Designing a small binder for a Clostridioides metallo-beta-lactamase

A surface that mixes strand edges, oily side chains and charged groups asks for several kinds of chemistry at once. Backbone groups need hydrogen-bond partners, nonpolar patches need cover from water, and charges are costly to bury without compensation. That is the problem this site on a Clostridioides metallo-beta-lactamase poses for a 64-residue minibinder.

The target sequence, which may be one domain of the protein: MLSSVKVKNIIQANYKKDSKQYDEYIDSLKKADIEPVLLKDNMNIVINSAEINIHPASKSKYESSNDYSIITNISYGAYKFLFAGDAEEERLSEFINGNTLKYDFVKMPHHGRYDKLTETFLESISPQYAVITCSEKKEPEEGVLKILERLNIKTFLTSNGEVVINSDGKTLSVNQ

The starting binder: MKIKPTDFVIILRQPGKKAEAVEEAIRRVEEGKVSDVEEIDYKVMVLNLPKELKSKGKTFRFRN

Here is the predicted structure of the unmutated complex.
Amino acid sequence: MLSSVKVKNIIQANYKKDSKQYDEYIDSLKKADIEPVLLKDNMNIVINSAEINIHPASKSKYESSNDYSIITNISYGAYKFLFAGDAEEERLSEFINGNTLKYDFVKMPHHGRYDKLTETFLESISPQYAVITCSEKKEPEEGVLKILERLNIKTFLTSNGEVVINSDGKTLSVNQ
Amino acid sequence: MKIKPTDFVIILRQPGKKAEAVEEAIRRVEEGKVSDVEEIDYKVMVLNLPKELKSKGKTFRFRN
């Protein structure tokens, strides 16, 4: 009996690592008949009233693998959402220097890892809400939490439970 | 639950070593258990945005 859905579109940061874990990942995709695509260019998707911009890292090389992160924004009605991947200093600097937009919501880089540009990044985007996807083993750093509090950004940690945002484009609610 | 033949499901994987989050994302998509936008762990994001207009709005979901 066939499953109801087959995943065909896996897009990954333009970063390959020669490791057993990466090989196992590739083997699992091959068994699922999926060939992932390395994202090399900006991708713009418009579906109904949502607009999604998916941005690869622009440099050919970074010191940290985390700086190869894909950064995504989604516009839906009155709201803009930013998803910062795992961006650290080099990628954050790149984003800050090119940014002309404000956001209502940000998913913080990594699991709330501190970076010397963290405050500048948050000031650039000026969000009202933040989510940190974190766990017992991957906790946010206190320096990040203090910056978020100082900037009056309402912050939700997934270590405290699932975070759910609902929006019809005119209103927005956050529940946990 | 089935996604239409023009399935517009994109799984975005950040740099890292964990295949498990991608495998979970695939499983949840195939089981019809994902929101419009879903982030699993800090490494994987699912975009499950159908082409047709929805009057119910959008749900963004974040979990470890």
């Amino acid at each position: 009996m066939l499953s109801s859905v087959k995943v065909k579109n896996i897009i990954q940061a333009n970063y390959k690592k020669d490791s057993k874990q990466y090989d196992e990942y590739i083997d699992s995709l091959k068994k699922a008949d999926i060939e992932p695509v390395l994202l090399k260019d900006n991708m713009n998707i418009v579906i109904n009233s949502a607009e999604i911009n998916i941005h690869p890292a622009s440099k050919s090389k970074y010191e940290s693998s985390n700086d190869y992160s894909i950064i995504t924004n989604i516009s839906y009605g009155a709201y803009k959402f930013l998803f910062a991947g795992d961006a650290e200093e080099e990628r954050l600097s790149e984003f800050i220097n090119g940014n002309t937009l404000k956001y209502d919501f940000v998913k913080m880089p990594h699991h709330g890892r501190y970076d010397k540009l963290t405050e500048t990044f948050l000031e650039s985007i000026s969000p009202q809400y933040a989510v940190i996807t974190c766990s017992e083993k991957k906790e946010p750093e206190e320096g990040v939490l203090k910056i978020l509090e100082r900037l009056n950004i309402k912050t939700f940690l997934t270590s405290n439970g699932e975070v759910v945002i609902n929006s019809d484009g005119k209103t927005l609610s956050v529940n946990q | 639950m089935k996604i239409k033949p023009t399935d517009f499901v994109i799984i975005l994987r950040q740099p890292g070593k964990k295949a498990e989050a991608v495998e979970e994302a695939i499983r949840r998509v195939e089981e019809g258990k994902v929101s419009d936008v879903e982030e699993i762990d800090y490494k994987v994001m699912v975009l499950n945005l159908p082409k047709e207009l929805k009057s119910k709005g959008k749900t963004f979901r974040f979990r470890n």

Every complex here is a model, and the binding outcomes drawn from these models are predictions, not measurements. Each design is made from the baseline, meaning the best design so far, and compared with it. Residues belong to the binder unless marked as the target's.

Problem: Should the combination of I10→F, I11→L and P15→I be avoided?

Solution: Yes, predicted binding drops. In the first strand, F10 keeps its contact with target I11 and reaches target I45, but L11 loses a backbone hydrogen bond to target N9. In the following loop, isoleucine gives up proline's rigid ring and its contact with target S69. Looser strand pairing or a floppier loop could be responsible, though no single mutation can be blamed.

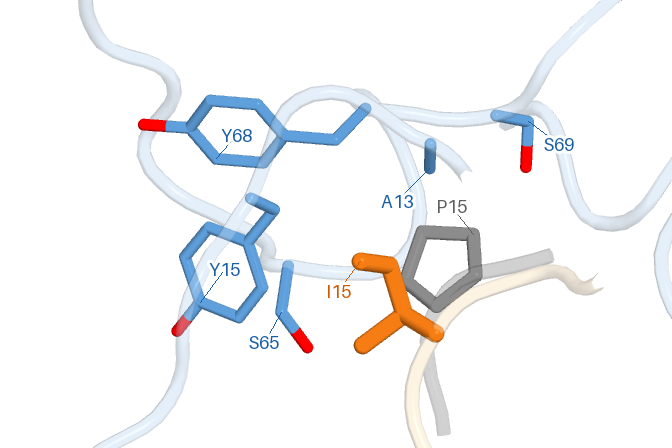
P15→I beside target A13, Y15, S65, Y68 and S69, with the old side chain gray, the new one orange and target residues blue. Each close-up shows one of several predicted models, with close polar atoms joined by dashes; the discussion ignores those that don't recur across predictions.

Problem: What happens to binding if we go with L47→W, G57→L and K58→T?

Solution: It is predicted to weaken. W47, in the third strand, reaches target T72, I74 and F83, and loop residue L57 settles against target N166, S167 and D168. T58 preserves the lysine's contacts. However, V37 loses target I74 and F83, and L12 loses target I54, so the bulky tryptophan may be displacing packing that already works.

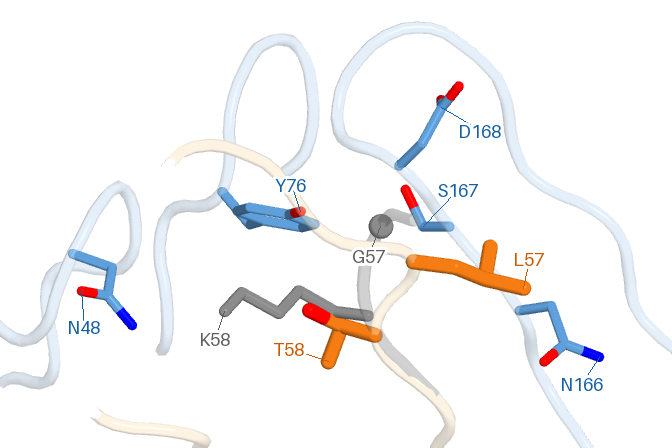
K58→T and G57→L with target N48, Y76, N166, S167 and D168.

Problem: Do Q14→T, K58→S and T59→W give this binder better affinity than the baseline has?

Solution: No, predicted affinity is far poorer. In the baseline, loop residue Q14 hydrogen-bonds to the backbone of target I70. In the fourth strand, K58 lies against target Y76 and T59 hydrogen-bonds to target N166. The mutations may disturb both regions at once, but the variant cannot be placed reliably on the target, so its contacts are unknown.

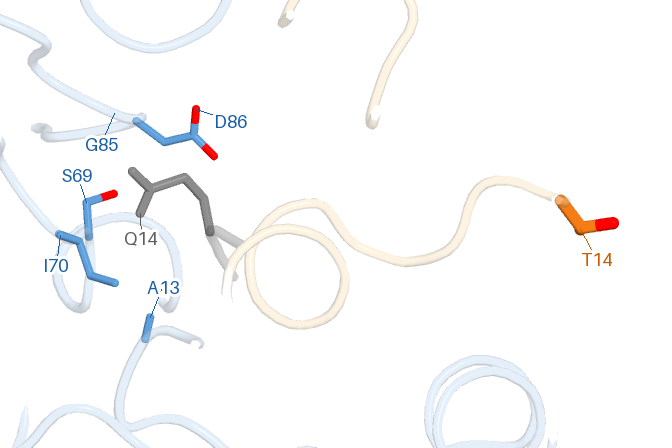
Q14→T laid onto the earlier design's pose, near target S69, I70 and G85.

Problem: Pick the word for binding with V22→N, E39→I and L53→A: stronger or weaker?

Solution: Much weaker, the prediction says. V22, in the first helix, turns polar where it had touched target Y25. E39, in the second strand, loses the charge that paired with target K107, and L53, in the second helix, is trimmed where it met target N48. Any of these could matter, and the model offers no trustworthy arrangement to separate them.

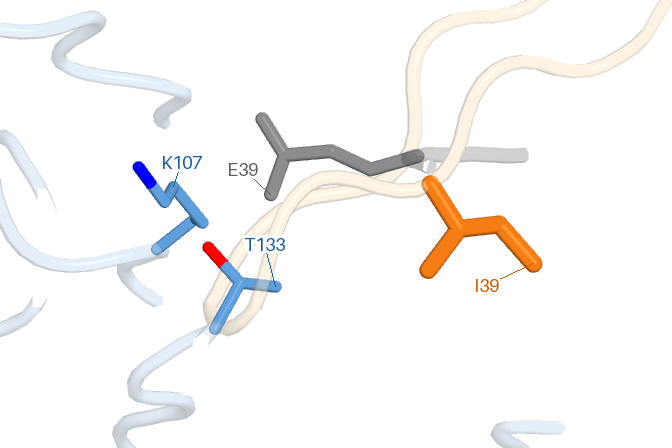
E39→I laid onto the earlier design's pose, beside target K107 and T133.

Problem: Should G57→T be avoided?

Solution: No, it boosts predicted binding. Glycine, in the loop before the fourth strand, only grazes the target. Threonine rests against target N166, and neighboring K56 gains a backbone hydrogen bond to target Y76, although F60 loses target I74. A small branched side chain plausibly adds contact while steadying the loop. This design becomes the baseline.

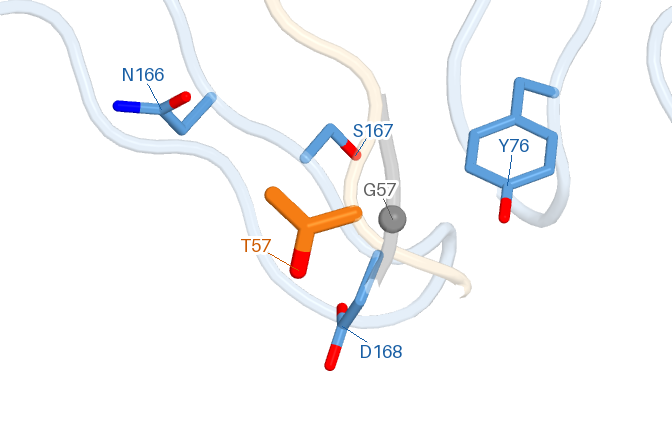
G57→T among target Y76, N166, S167 and D168.

Problem: What happens to binding with V29→A, E39→D and M45→V?

Solution: It gets weaker in the model. All three side chains shrink. A29, in the first helix, now only brushes target V7. D39 keeps its charge but loses the salt bridge to target K107 and the hydrogen bond to target T133. V45, in the third strand, no longer reaches target T72 and F83. Lost reach is a reasonable explanation for the set as a whole.

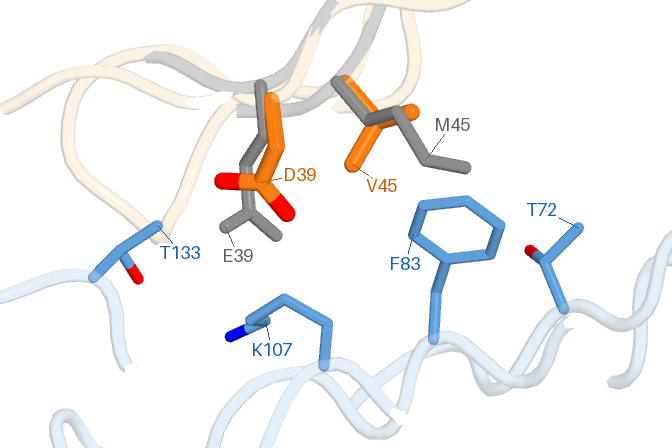
E39→D and M45→V with target T72, F83, K107 and T133.

Problem: Does K17→A give better affinity for the target than the baseline has?

Solution: Yes, predicted affinity is better. Neither residue makes a lasting contact from this loop, so direct contacts do not explain the gain. In the starting model, however, binder K17 sits near the target's own K17, which suggests that alanine relieves repulsion between positive charges. Elsewhere, I26 picks up target I10. A17 joins T57 in the baseline.

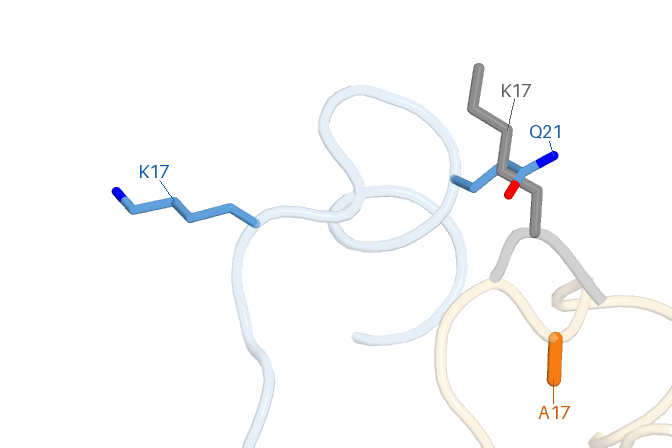
Binder K17→A near target K17 and Q21.

Problem: Which word fits the F8→E variant's binding, stronger or weaker?

Solution: Neither; it is predicted to be about equal. F8, just before the first strand, touches target I47, whereas glutamate finds no regular partner. Since replacing the ring with a charge costs so little, that contact is probably peripheral. The baseline keeps F8.

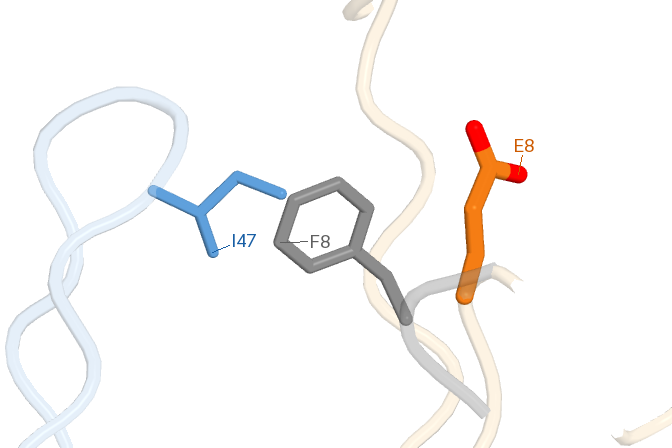
F8→E next to target I47.

Problem: Is Y42→D a mutation to avoid?

Solution: Not necessarily; it is neutral in the prediction. The loop tyrosine spreads across target D86, H110, H111, T133 and K138. Aspartate retains target T133 and brings a negative charge close to target D86. That looks unfavorable, and the contacts do not explain why it is tolerated. The mutation is not carried into the next design.

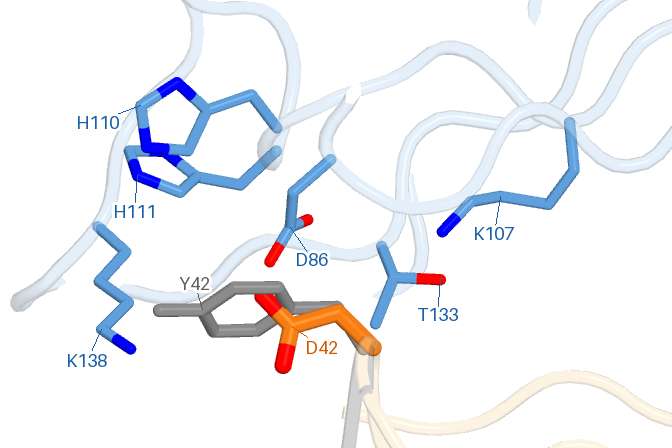
Y42→D with target D86, H110, H111, T133 and K138.

Problem: What happens to binding if we choose E39→V?

Solution: Nothing really; computed binding is roughly unchanged. Valine gives up the salt bridge to target K107 and the hydrogen bond to target T133, and instead nestles against target F83 and T133. Nonpolar contact may repay the polar losses, so the salt bridge appears replaceable. The baseline retains E39.

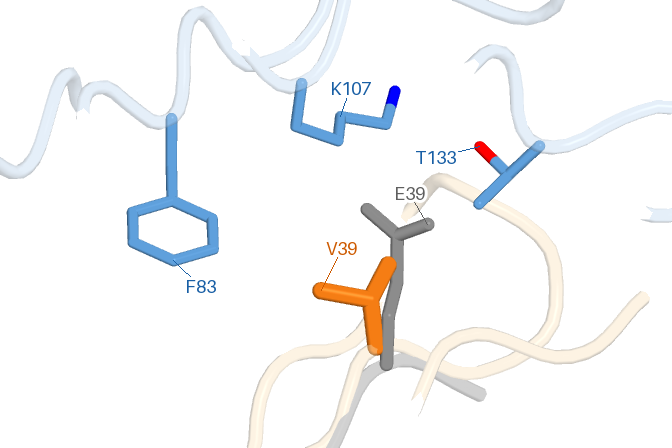
E39→V beside target F83, K107 and T133.

Problem: Do V9→I, R13→V and E20→A raise affinity above the baseline's?

Solution: No, expected affinity is about equal. I9 keeps the backbone hydrogen bond to target N9. V13 pairs with target I11 and A13 and touches target Q12 and Y25, just as arginine does. Position 20, in the first helix, has no persistent contact either way. Strand pairing uses the backbone, which probably explains the tolerance, and the baseline stands.

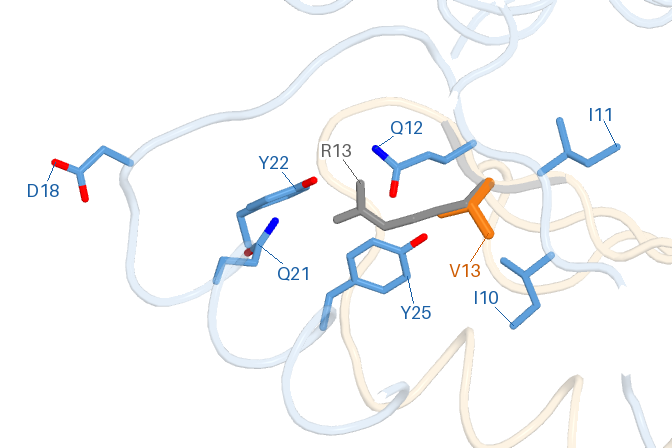
R13→V with target I11, Q12 and Y25.

Problem: Stronger or weaker: which describes binding with V22→W?

Solution: Weaker, according to the model. Valine touches target Y25 from the first helix, while tryptophan also reaches target I10, S28, L29 and I34. Its neighbors pay for this, as A19 loses target Y25 and I26 loses target I10. The large ring may wedge the helix out of place, trading a close fit for a wider footprint.

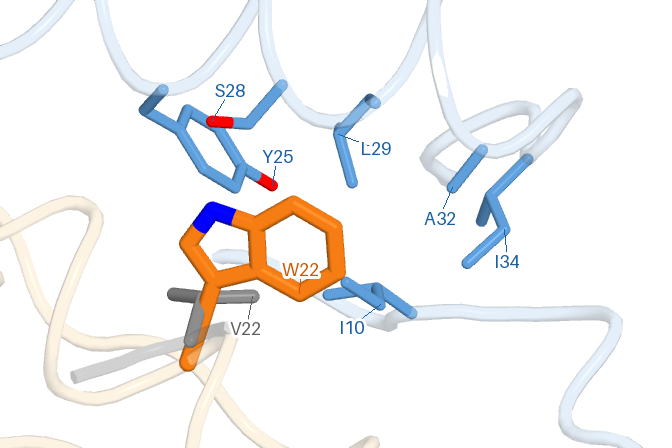
V22→W among target I10, Y25, S28, L29 and I34.

Problem: Should R13→V, taken alone, be avoided?

Solution: Not necessarily; its predicted effect is neutral. Valine again preserves backbone pairing with target I11 and A13 and contact with target Q12 and Y25. Its branched shape suits a strand, and arginine's positive charge seems unnecessary here. The baseline is unchanged.

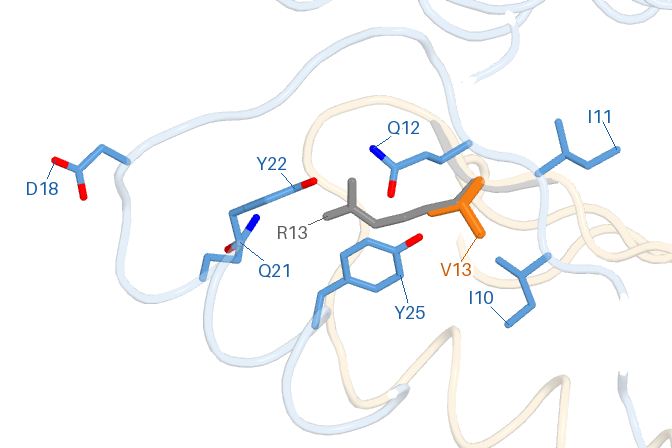
R13→V alongside target I10, I11, Q12 and Y25.

Problem: What does V9→T do to binding?

Solution: Very little; the prediction is roughly unchanged. Threonine has nearly valine's shape, with a hydroxyl replacing a methyl group, and the backbone hydrogen bond to target N9 survives. This first-strand position seems to contribute mainly through its backbone. V9 stays in the baseline.

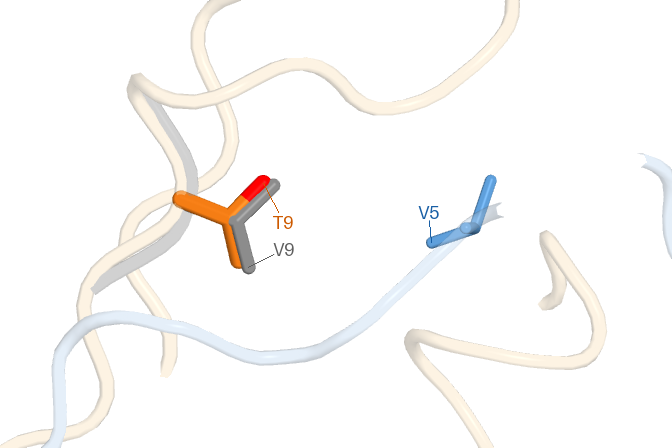
V9→T shown with target V5.

Problem: Does R13→E give the binder better affinity than the baseline has?

Solution: No, modeled affinity is far poorer. Position 13 abandons target I11 and A13, pairing instead with the backbone of target I70 and forming a salt bridge with target K107. I10 and I11 also lose contacts, so the strand sits differently on the target. Because valine is tolerated, the likely trouble is the arrival of glutamate more than the loss of arginine. The new salt bridge apparently cannot repay the lost arrangement.

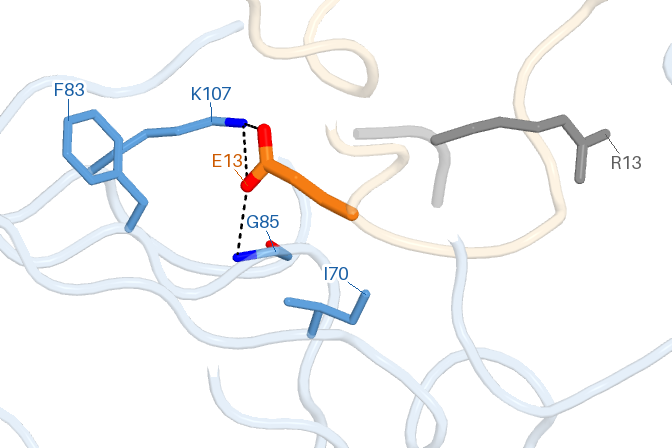
R13→E with the old binder laid onto the new pose, near target I70, F83, G85 and K107.

Problem: Pick the word for the K58→L variant's binding: stronger or weaker?

Solution: Neither; the two are predicted to be about equal. Leucine loses target A50 but still lies against target Y76 and pairs with the backbone of target S167. Lysine probably contributes through its hydrocarbon stem, which leucine can imitate. The baseline keeps K58.

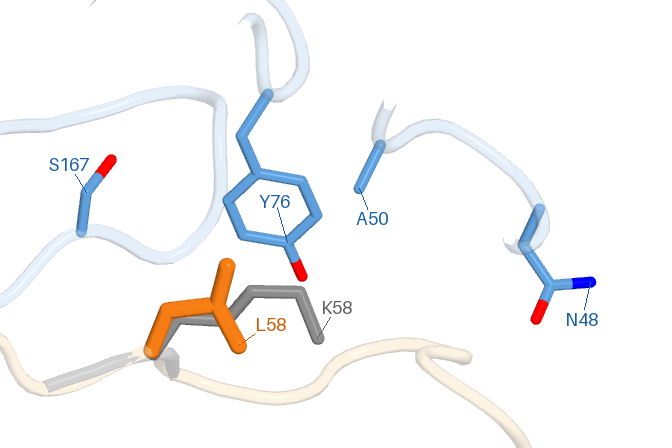
K58→L with target N48, A50, Y76 and S167.

Problem: Should we avoid combining I3→M, E23→H and E30→L?

Solution: Not necessarily; the set is computed to be neutral. Position 3 has no stable partner before or after. Along the first helix, H23 hydrogen-bonds to target S28, which glutamate already touched, and reaches target L2. L30 firms up a glancing contact with target V5, while I11 loses target V7. These shifts may cancel, and none of the mutations is kept.

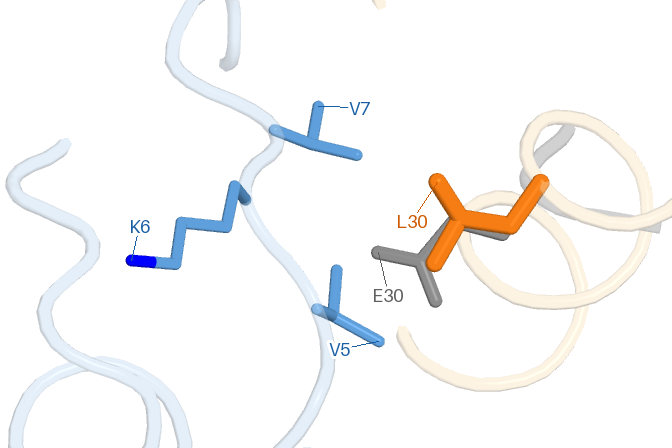
E30→L beside target V5, K6 and V7.

Problem: What happens to binding if we go with L12→M, K56→R and N64→Q?

Solution: Predicted binding stays about the same. M12 holds target I54 but loses target I11. R56 retains the backbone hydrogen bond to target Y76, and Q64, at the chain's end, extends beyond target S135 to target T158 and S159. These conservative swaps seem to preserve the essential chemistry, and the baseline stays as it is.

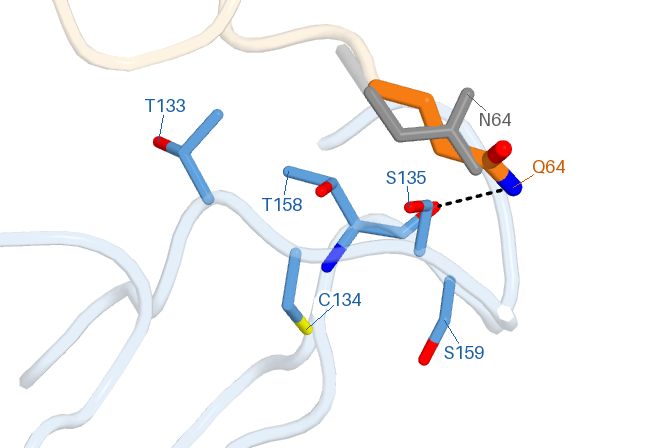
N64→Q near target S135, T158 and S159.

Problem: Do R13→V, Y42→D and E52→M together give better affinity than the baseline has?

Solution: Yes, affinity is predicted to be better. V13 maintains the strand pairing, and D42 again sheds most of tyrosine's contacts. In the second helix, E52 only skims target N48, whereas M52 lies against target I47 and I52. Nearby, L49 gains target I45 and L53 gains target I47.

The other two mutations are each neutral alone, so methionine covering this oily patch is the likeliest explanation. It is never tested by itself, however, and a joint effect remains possible. All three enter the baseline.

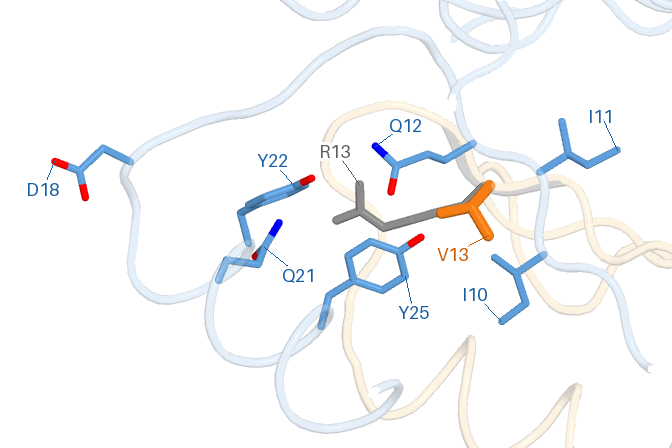
R13→V shown with target I11, Q12, Q21 and Y25.

The best design overall carries R13→V, K17→A, Y42→D, E52→M and G57→T, and is predicted to bind far better than the start, with a confidently modeled interface. Its sequence: MKIKPTDFVIILVQPGAKAEAVEEAIRRVEEGKVSDVEEIDDKVMVLNLPKMLKSKTKTFRFRN

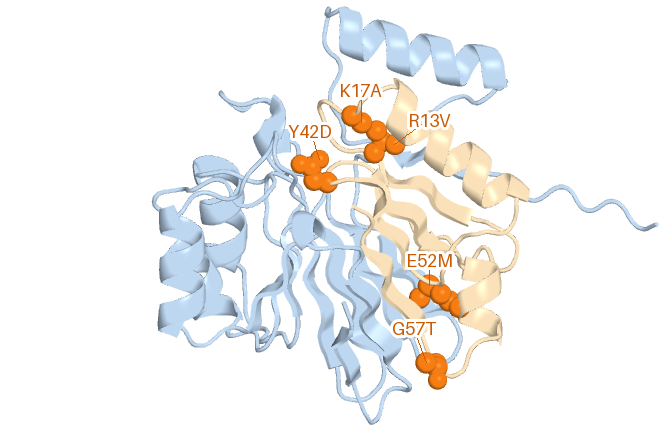
The whole final complex, with the target pale blue, the binder pale orange and side chains that differ from the start as orange spheres.

The predictions favor a binder that pairs with two target strand edges. V9, I11 and V13 run along target N9, I11 and A13, while K58, F60 and F62 pair with target S167, I165 and V163. Position 13 accepts arginine or valine, and position 58 lysine or leucine. The rings of F60 and F62 cover a nonpolar surface around target F83, though neither is varied here.

Around those strands, the models favor nonpolar side chains of moderate size: valine at 22 against target Y25, methionine at 45 near target F83, and L49, M52 and L53 around target I47. They prefer threonine to glycine at 57 and alanine to lysine at 17. Position 39 works with either a glutamate that reaches target K107 or a valine that meets target F83. Q14, P15 and T59 seem worth preserving, although their evidence, like that for positions 45, 52 and 53, comes from combined mutations. Positions 8 and 42 appear to need no aromatic ring.

The clearest things to avoid, by these predictions, are glutamate at 13 and tryptophan at 22. Shortening several contacting side chains at once is also disfavored, as is added bulk that wins contacts at its neighbors' expense.